The target was the glutaredoxin domain-containing protein of Heyndrickxia oleronia.

Target sequence: MKITVYSSDTCPHCVSLKKWLKNNQIDYIEKNVKKAKFAEELQNKGIKVIPYMTIEDENTKEVDSFVGFNPKILAERLL

Starting antibody Fv, numbered sequentially along each chain: VH: QVQLVQSGAEVKKPGSSVKVSCKASGYTFTDYVIHWVRQAPGQGLEWMGWIIPVDGTTQYNEKFKGRVTITADKSTSTAYMELSSLRSEDTAVYYCARDDFFLDYWGQGTTVTVSS VL: DIQMTQSPSSLSASVGDRVTITCKASQNVYSFLAWYQQKPGKAPKSLISSADNLFSGVPSRFSGSGSGTDFTLTISSLQPEDFATYFCQQYIFESPTFGQGTKVEIK

Modelled complex:
Amino acid sequence: MKITVYSSDTCPHCVSLKKWLKNNQIDYIEKNVKKAKFAEELQNKGIKVIPYMTIEDENTKEVDSFVGFNPKILAERLL
Amino acid sequence: QVQLVQSGAEVKKPGSSVKVSCKASGYTFTDYVIHWVRQAPGQGLEWMGWIIPVDGTTQYNEKFKGRVTITADKSTSTAYMELSSLRSEDTAVYYCARDDFFLDYWGQGTTVTVSS
Amino acid sequence: DIQMTQSPSSLSASVGDRVTITCKASQNVYSFLAWYQQKPGKAPKSLISSADNLFSGVPSRFSGSGSGTDFTLTISSLQPEDFATYFCQQYIFESPTFGQGTKVEIK
């Protein structure tokens, strides 16, 4: 399972999501939008809200996506 | 219905401190971030900082150079902003606002006047 | 800090007019741009997020467009309740910053 998070350091929802993932010992790749290439990836995907999280099944290559931070939904999906 | 109700107007001397309260109702206080934003007379809006009430995490605008402290009391669903070492340029209306990706509900504002 | 510059600073219009307000960012803010409405003596009210996403309960005569550095708020047919000051805000980088506002007055 490959988890990617588009985030910033100044977004409180991003702070909360990253904290929740760490507290539940879930590894993730951060794509911080201070780097233009990651912000452009969001723009190209039509995503206009951060945090934006994807979960890729490495076997099927299916991708689930999540906008914002909802710990109840994330717990049901990841725990 | 979401409501943010702020404390009343204050008149302060330079060098003193002010603490403004923001009582939330109509939603689960710990589920949402609270921002503080001020507006000087005839001017635009200036962001001061935010707090995540569930754990007390804060971030501040560096412009205030450690003069601002934002706190939250979960038991009373109330956020606070304290600004110290007041100057005449701190005369403004101070707003709290709820964050749902951007500022969706605002308090009525608290006028703080700093004069000698 | 990212500077947000609005134009015009004020305008006069009649009920039924199409009104446009522009907001320019000093650097690329992508689509992380909000618009607020403020009436005299009142707190701001949320209109638009993500450059073009209308907040719940906001009339459909309001619309936003743009990305990068240039953004527009449009009121397609001005109503009496729309006379107010409008602010843009970026919320992607550093401290969130606001435009100086555009006052829309009745002609």

All structures and outcomes described here came from computation, and none was measured.

With heavy-chain D55G and light-chain S50Q installed, the Fv was predicted to be a far inferior binder, and the start remained the working design. In CDR-H2, Gly55 gave up a salt bridge to target Lys19, and nearby Thr57 lost its hydrogen bond to that lysine. In CDR-L2, Gln50 touched target Lys48 and Val49 but lacked the serine's hydrogen bond to the Lys48 backbone. Either mutation could have been responsible.

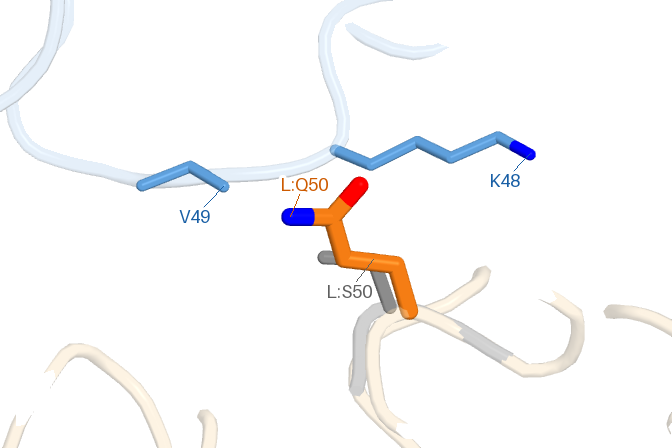
Light-chain S50Q beside target Lys48 and Val49, with the old side chain gray, the new one orange and target residues blue. Throughout, dashed lines are the polar contacts of just the one model drawn; the description keeps to bonds found in a majority of the models.

The modelled interaction suffered with heavy-chain D99N, which was dropped. Asp99 in CDR-H3 had hydrogen-bonded to and rested against target His13, whereas Asn99 only grazed Pro12 and His13. The charged carboxylate was probably a better partner for the imidazole than a neutral amide.

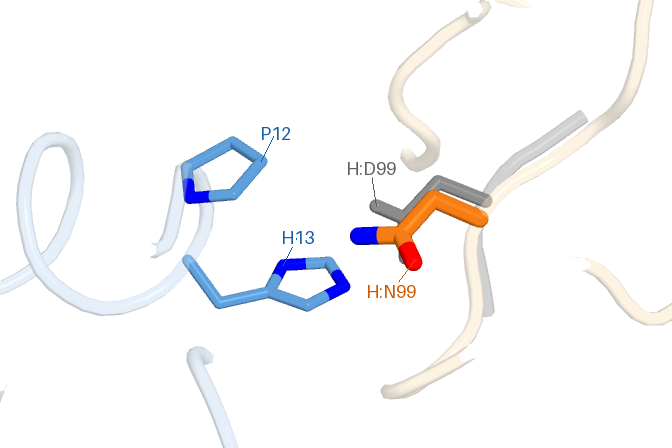
Heavy-chain D99N with target Pro12 and His13.

The light-chain Y30M mutant was expected to bind more avidly, and it became the working design. In CDR-L1, Met30 kept the tyrosine's contacts with target Ala39 and Gln43 and also reached Val33. Light-chain Asn28 and Ile92 gained hydrogen bonds to target Gln43 and Ser8, and light-chain Phe32 met target Leu42. A flexible hydrophobic side chain may have let the light chain settle closer.

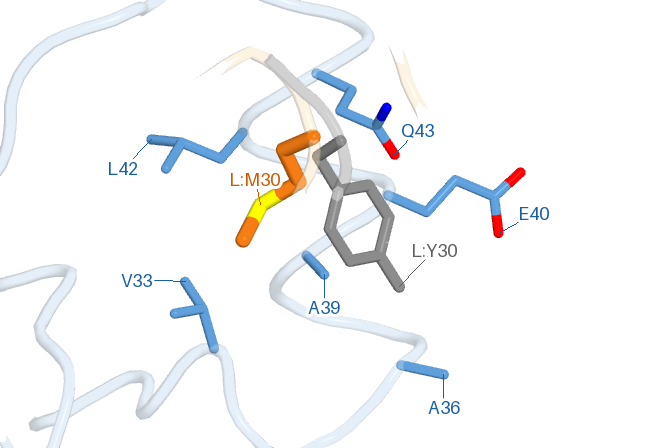
Light-chain Y30M among target Val33, Ala39, Leu42 and Gln43.

For light-chain S50T, the computed verdict was strongly detrimental, and the serine stayed. Thr50 still touched target Lys48 but lost the hydrogen bond to its backbone. Light-chain Met30, Phe32 and Ile92 also lost packing against target Val33, Leu42 and Ser8, respectively. The hydroxyl was retained, so the added methyl group likely disturbed a tight fit.

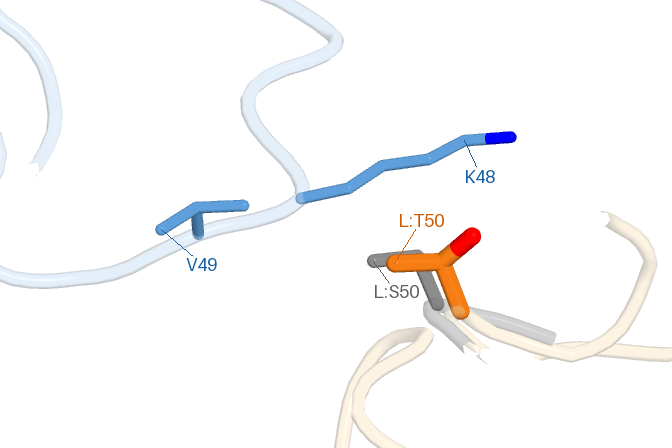
Light-chain S50T with target Lys48 and Val49.

Next to the working design, light-chain D52K/E94N was predicted to bind far worse and was discarded. Asp52 in CDR-L2 had formed a salt bridge with target Lys48, while Glu94 in CDR-L3 had only brushed target Thr10. The variant could not be placed reliably, so its contacts were unknown. Repulsion between two lysines was plausible, but this step did not isolate it.

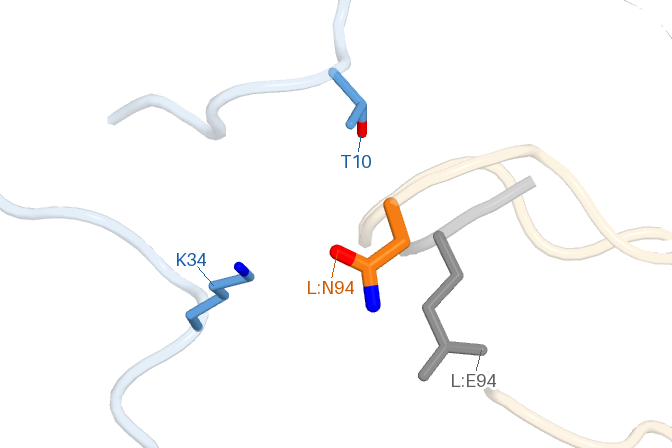
Light-chain E94N with target Thr10 and Lys34.

Heavy-chain W50I with light-chain D52Q came next: predicted binding deteriorated sharply, and neither was kept. Again, no dependable binding geometry emerged. Trp50 in CDR-H2 had covered target Pro12 and Val15 and hydrogen-bonded to the Thr10 backbone. Isoleucine lacks both the broad ring and its donor, and glutamine lacks the charge to pair with target Lys48, so both were suspects.

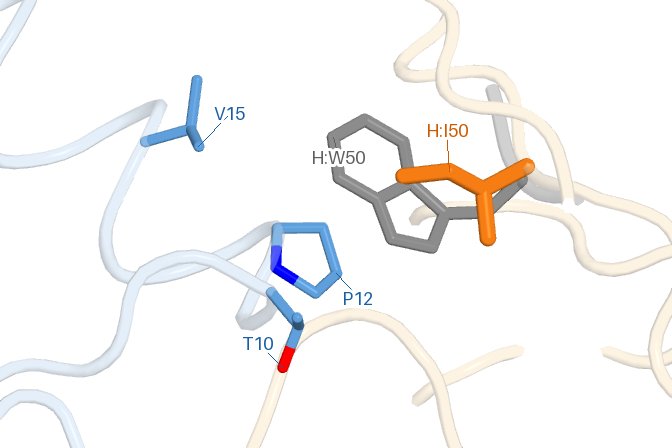
Heavy-chain W50I with target Thr10, Pro12 and Val15, the variant laid onto the earlier design's pose.

With heavy-chain F101Y/F102Y in CDR-H3, the Fv was predicted to be a superior binder, and both joined the working design. Tyr101 preserved the ring's packing against target His13, Val49 and Gly68 and added a hydrogen bond to the Phe69 backbone. Position 102 made no lasting target contact before or after. The new bond was a likely explanation, although neither mutation was tested alone.

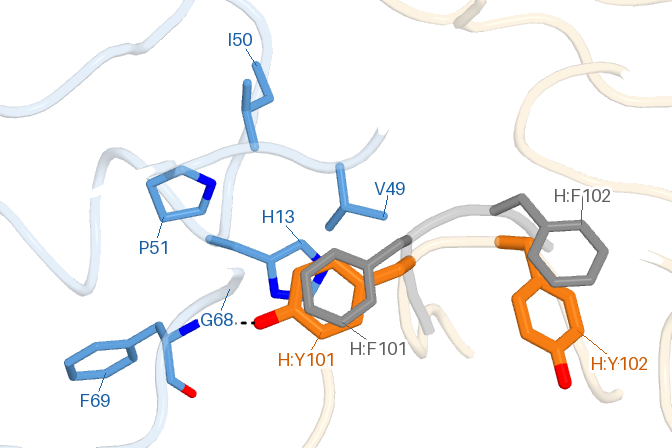
Heavy-chain F101Y/F102Y near target His13, Val49, Gly68 and Phe69.

The modelled interaction suffered when heavy-chain Y101V was combined with light-chain S50K, and the pair was dropped. Val101, presumably too short, held none of the tyrosine's contacts. Light-chain Lys50 lay against target Lys48 and Val49 but, like glutamine and threonine before it, lost the backbone hydrogen bond.

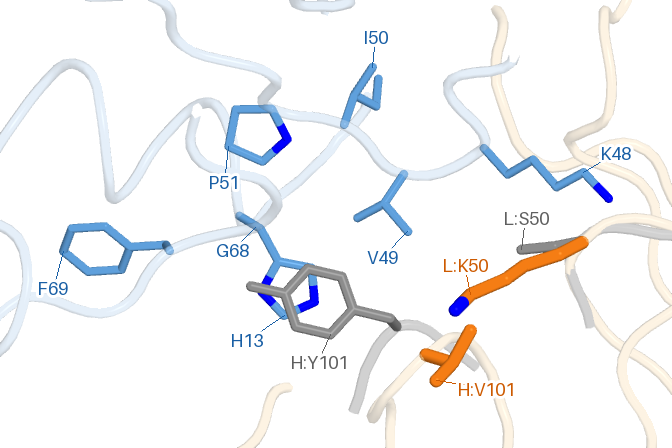
Heavy-chain Y101V and light-chain S50K with target His13, Lys48, Val49, Gly68 and Phe69.

The light-chain E94K mutant was expected to bind about as well as the working design, which stayed unchanged. Both glutamate and lysine merely skimmed target Thr10, so the reversed charge apparently had little to act on.

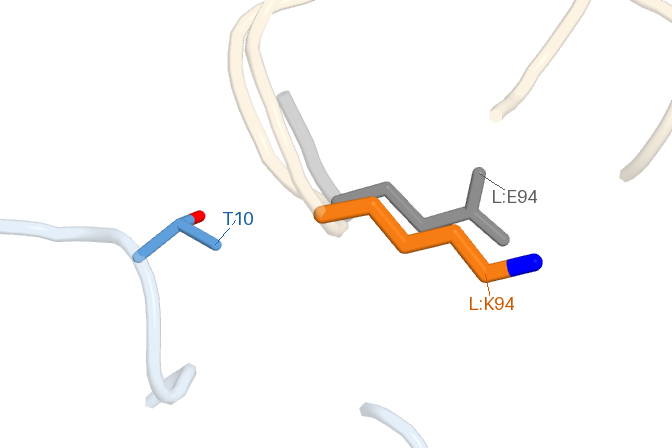
Light-chain E94K beside target Thr10.

The computed verdict on light-chain Y91F/F93D in CDR-L3 was detrimental, and it was set aside. Phe91 lost the tyrosine's faint contact with target Thr10. Asp93 traded the ring's packing against target Val33 for hydrogen bonds to Thr10 and a salt bridge to Lys34, but sat near the like-charged Asp9. Light-chain Glu94 gained polar contacts too, while Asn28, Phe32 and Ile92 lost contacts with target Gln43, Leu42 and Ile50. The added bonds seemed not to repay the lost packing and the charge repulsion.

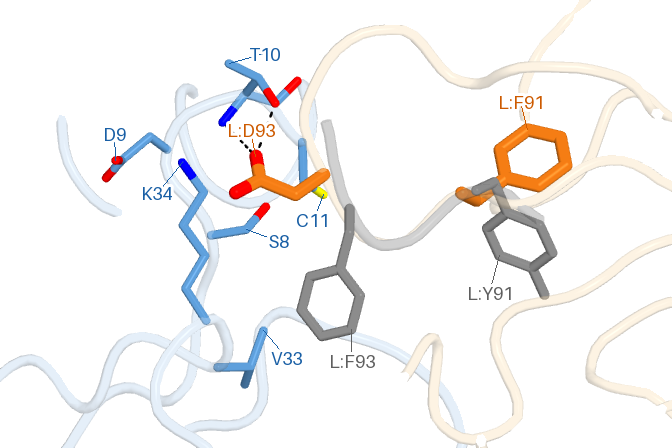
Light-chain Y91F/F93D with target Ser8, Asp9, Thr10, Val33 and Lys34.

Light-chain P96L was predicted to bind about equally well and was not carried forward. Pro96 in CDR-L3 had no persistent target contact, and leucine only just reached target Thr10, probably too lightly to matter.

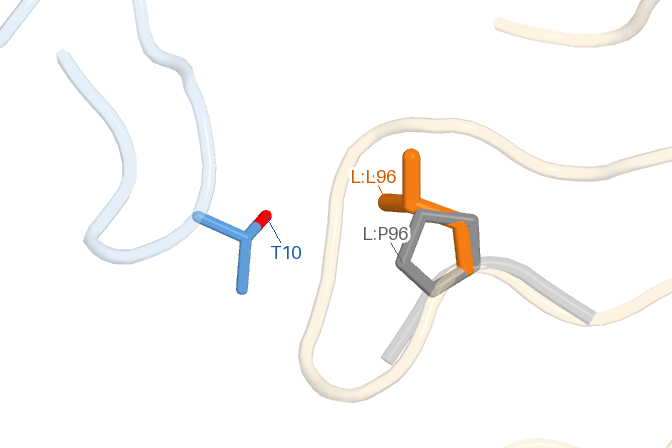
Light-chain P96L near target Thr10.

With light-chain D52N, predicted binding held steady, and the aspartate was retained. Asn52 replaced the salt bridge to target Lys48 with a hydrogen bond, suggesting that a neutral acceptor of similar size was enough here.

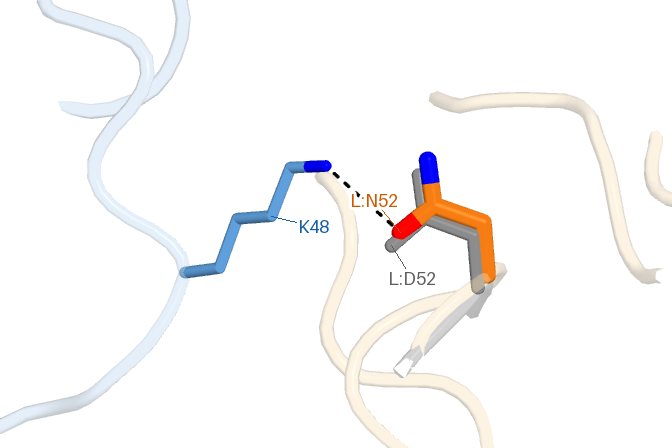
Light-chain D52N beside target Lys48.

Heavy-chain T57I gave an equivalent binder in the prediction and was not adopted. This CDR-H2 position exchanged its hydrogen bond to target Lys19 for hydrophobic contact with Val15 on the same helix, apparently an even trade.

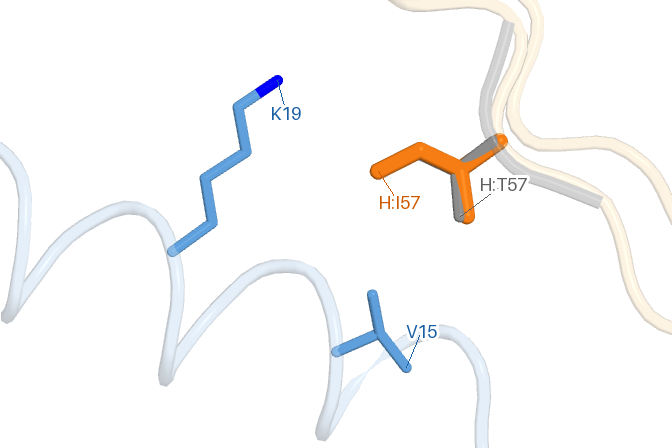
Heavy-chain T57I with target Val15 and Lys19.

The modelled interaction suffered with heavy-chain D55W, so Asp55 stayed. Tryptophan leaned against target Lys19 but, like glycine earlier, lost both the salt bridge and the bond from heavy-chain Thr57. Light-chain Glu94 gained a hydrogen bond to target Thr10. Since the Thr57 bond had proved replaceable, the missing charge pair was the likelier cause.

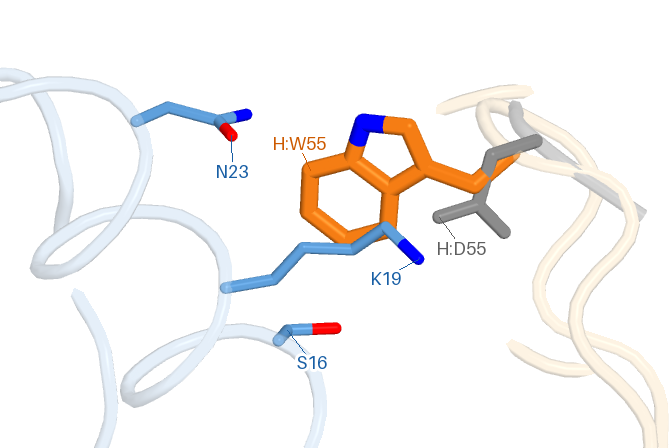
Heavy-chain D55W with target Ser16, Lys19 and Asn23.

The light-chain E94K/S95P mutant was expected to bind more avidly and became the working design. Pro95 gave up the serine's marginal contact with target Thr10, but light-chain Lys94 and Pro96 now pressed against that threonine and heavy-chain Gln59 hydrogen-bonded to it. Light-chain Phe93 lost contact with target Lys34. Because E94K alone had been neutral, the proline, by itself or with the lysine, probably reshaped CDR-L3.

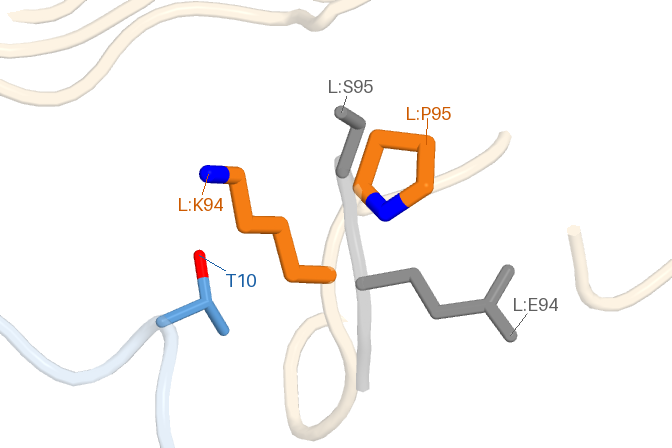
Light-chain E94K/S95P beside target Thr10.

For light-chain M30R/F93L, the computed verdict was detrimental, and both were dropped. Arg30 touched target Ala36 and Ala39 but left Val33 and Gln43, and Leu93 also lost Val33. Light-chain Asn28 and heavy-chain Gln59 lost hydrogen bonds to target Gln43 and Thr10. New contacts from light-chain Phe32 and Tyr91 and heavy-chain Asp99 apparently did not compensate.

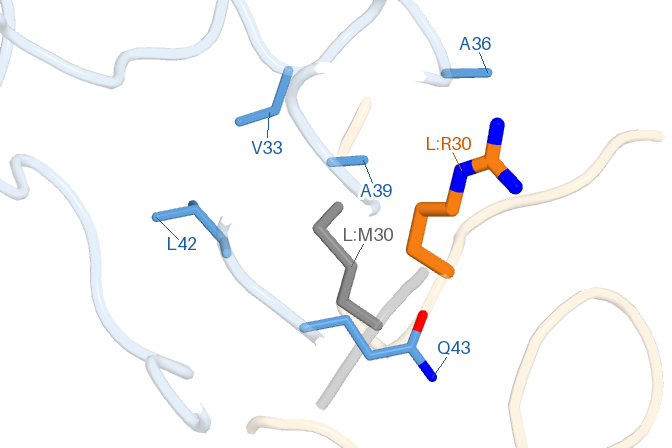
Light-chain M30R among target Val33, Ala36, Ala39, Leu42 and Gln43.

Next to the working design, light-chain F93Y was predicted to bind about equally well, so Phe93 remained. Tyrosine kept the ring against target Val33 and added a hydrogen bond to its backbone. The contacts did not explain why that bond brought no gain.

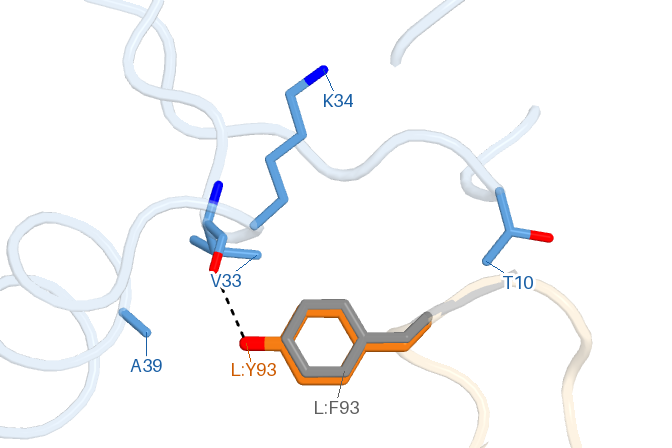
Light-chain F93Y with target Thr10, Val33, Lys34 and Ala39.

The best design carried heavy-chain F101Y/F102Y and light-chain Y30M/E94K/S95P. It had a confidently modelled interface and was predicted to bind far better than the start.

Final sequence: VH: QVQLVQSGAEVKKPGSSVKVSCKASGYTFTDYVIHWVRQAPGQGLEWMGWIIPVDGTTQYNEKFKGRVTITADKSTSTAYMELSSLRSEDTAVYYCARDDYYLDYWGQGTTVTVSS VL: DIQMTQSPSSLSASVGDRVTITCKASQNVMSFLAWYQQKPGKAPKSLISSADNLFSGVPSRFSGSGSGTDFTLTISSLQPEDFATYFCQQYIFKPPTFGQGTKVEIK

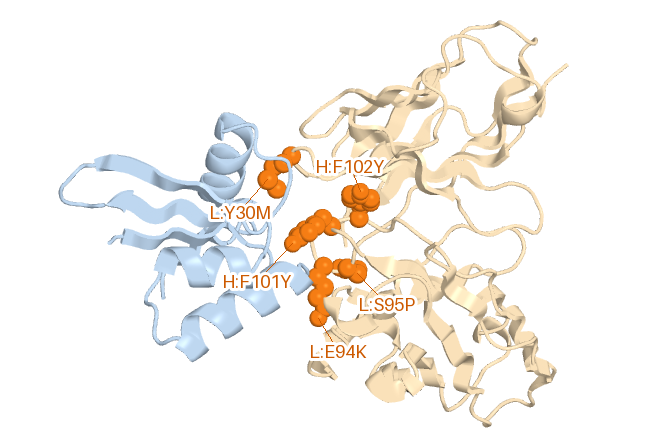
The final complex, with the target pale blue, the binder pale orange and side chains that differ from the start as orange spheres.

On the heavy chain, the predictions favored aspartate at 55 for target Lys19, aspartate at 99 for target His13, and a tyrosine at 101 reaching the target Phe69 backbone, introduced alongside Tyr102. Heavy-chain Trp50 over target Pro12 and Val15 appeared worth preserving, though it was never changed alone, while position 57 accepted threonine or isoleucine.

On the light chain, they favored methionine at 30 and an aromatic ring at 93 around target Val33, and the Lys94/Pro95 pair near target Thr10. Target Lys48 was best met by a small serine at light-chain 50 and an aspartate or asparagine at 52. The predictions argued against enlarging light-chain Ser50 or removing either heavy-chain carboxylate. Less certainly, since these mutations came in pairs, they disfavored shrinking the aromatic contacts, placing charges beside target Val33 and facing target Lys48 with another lysine.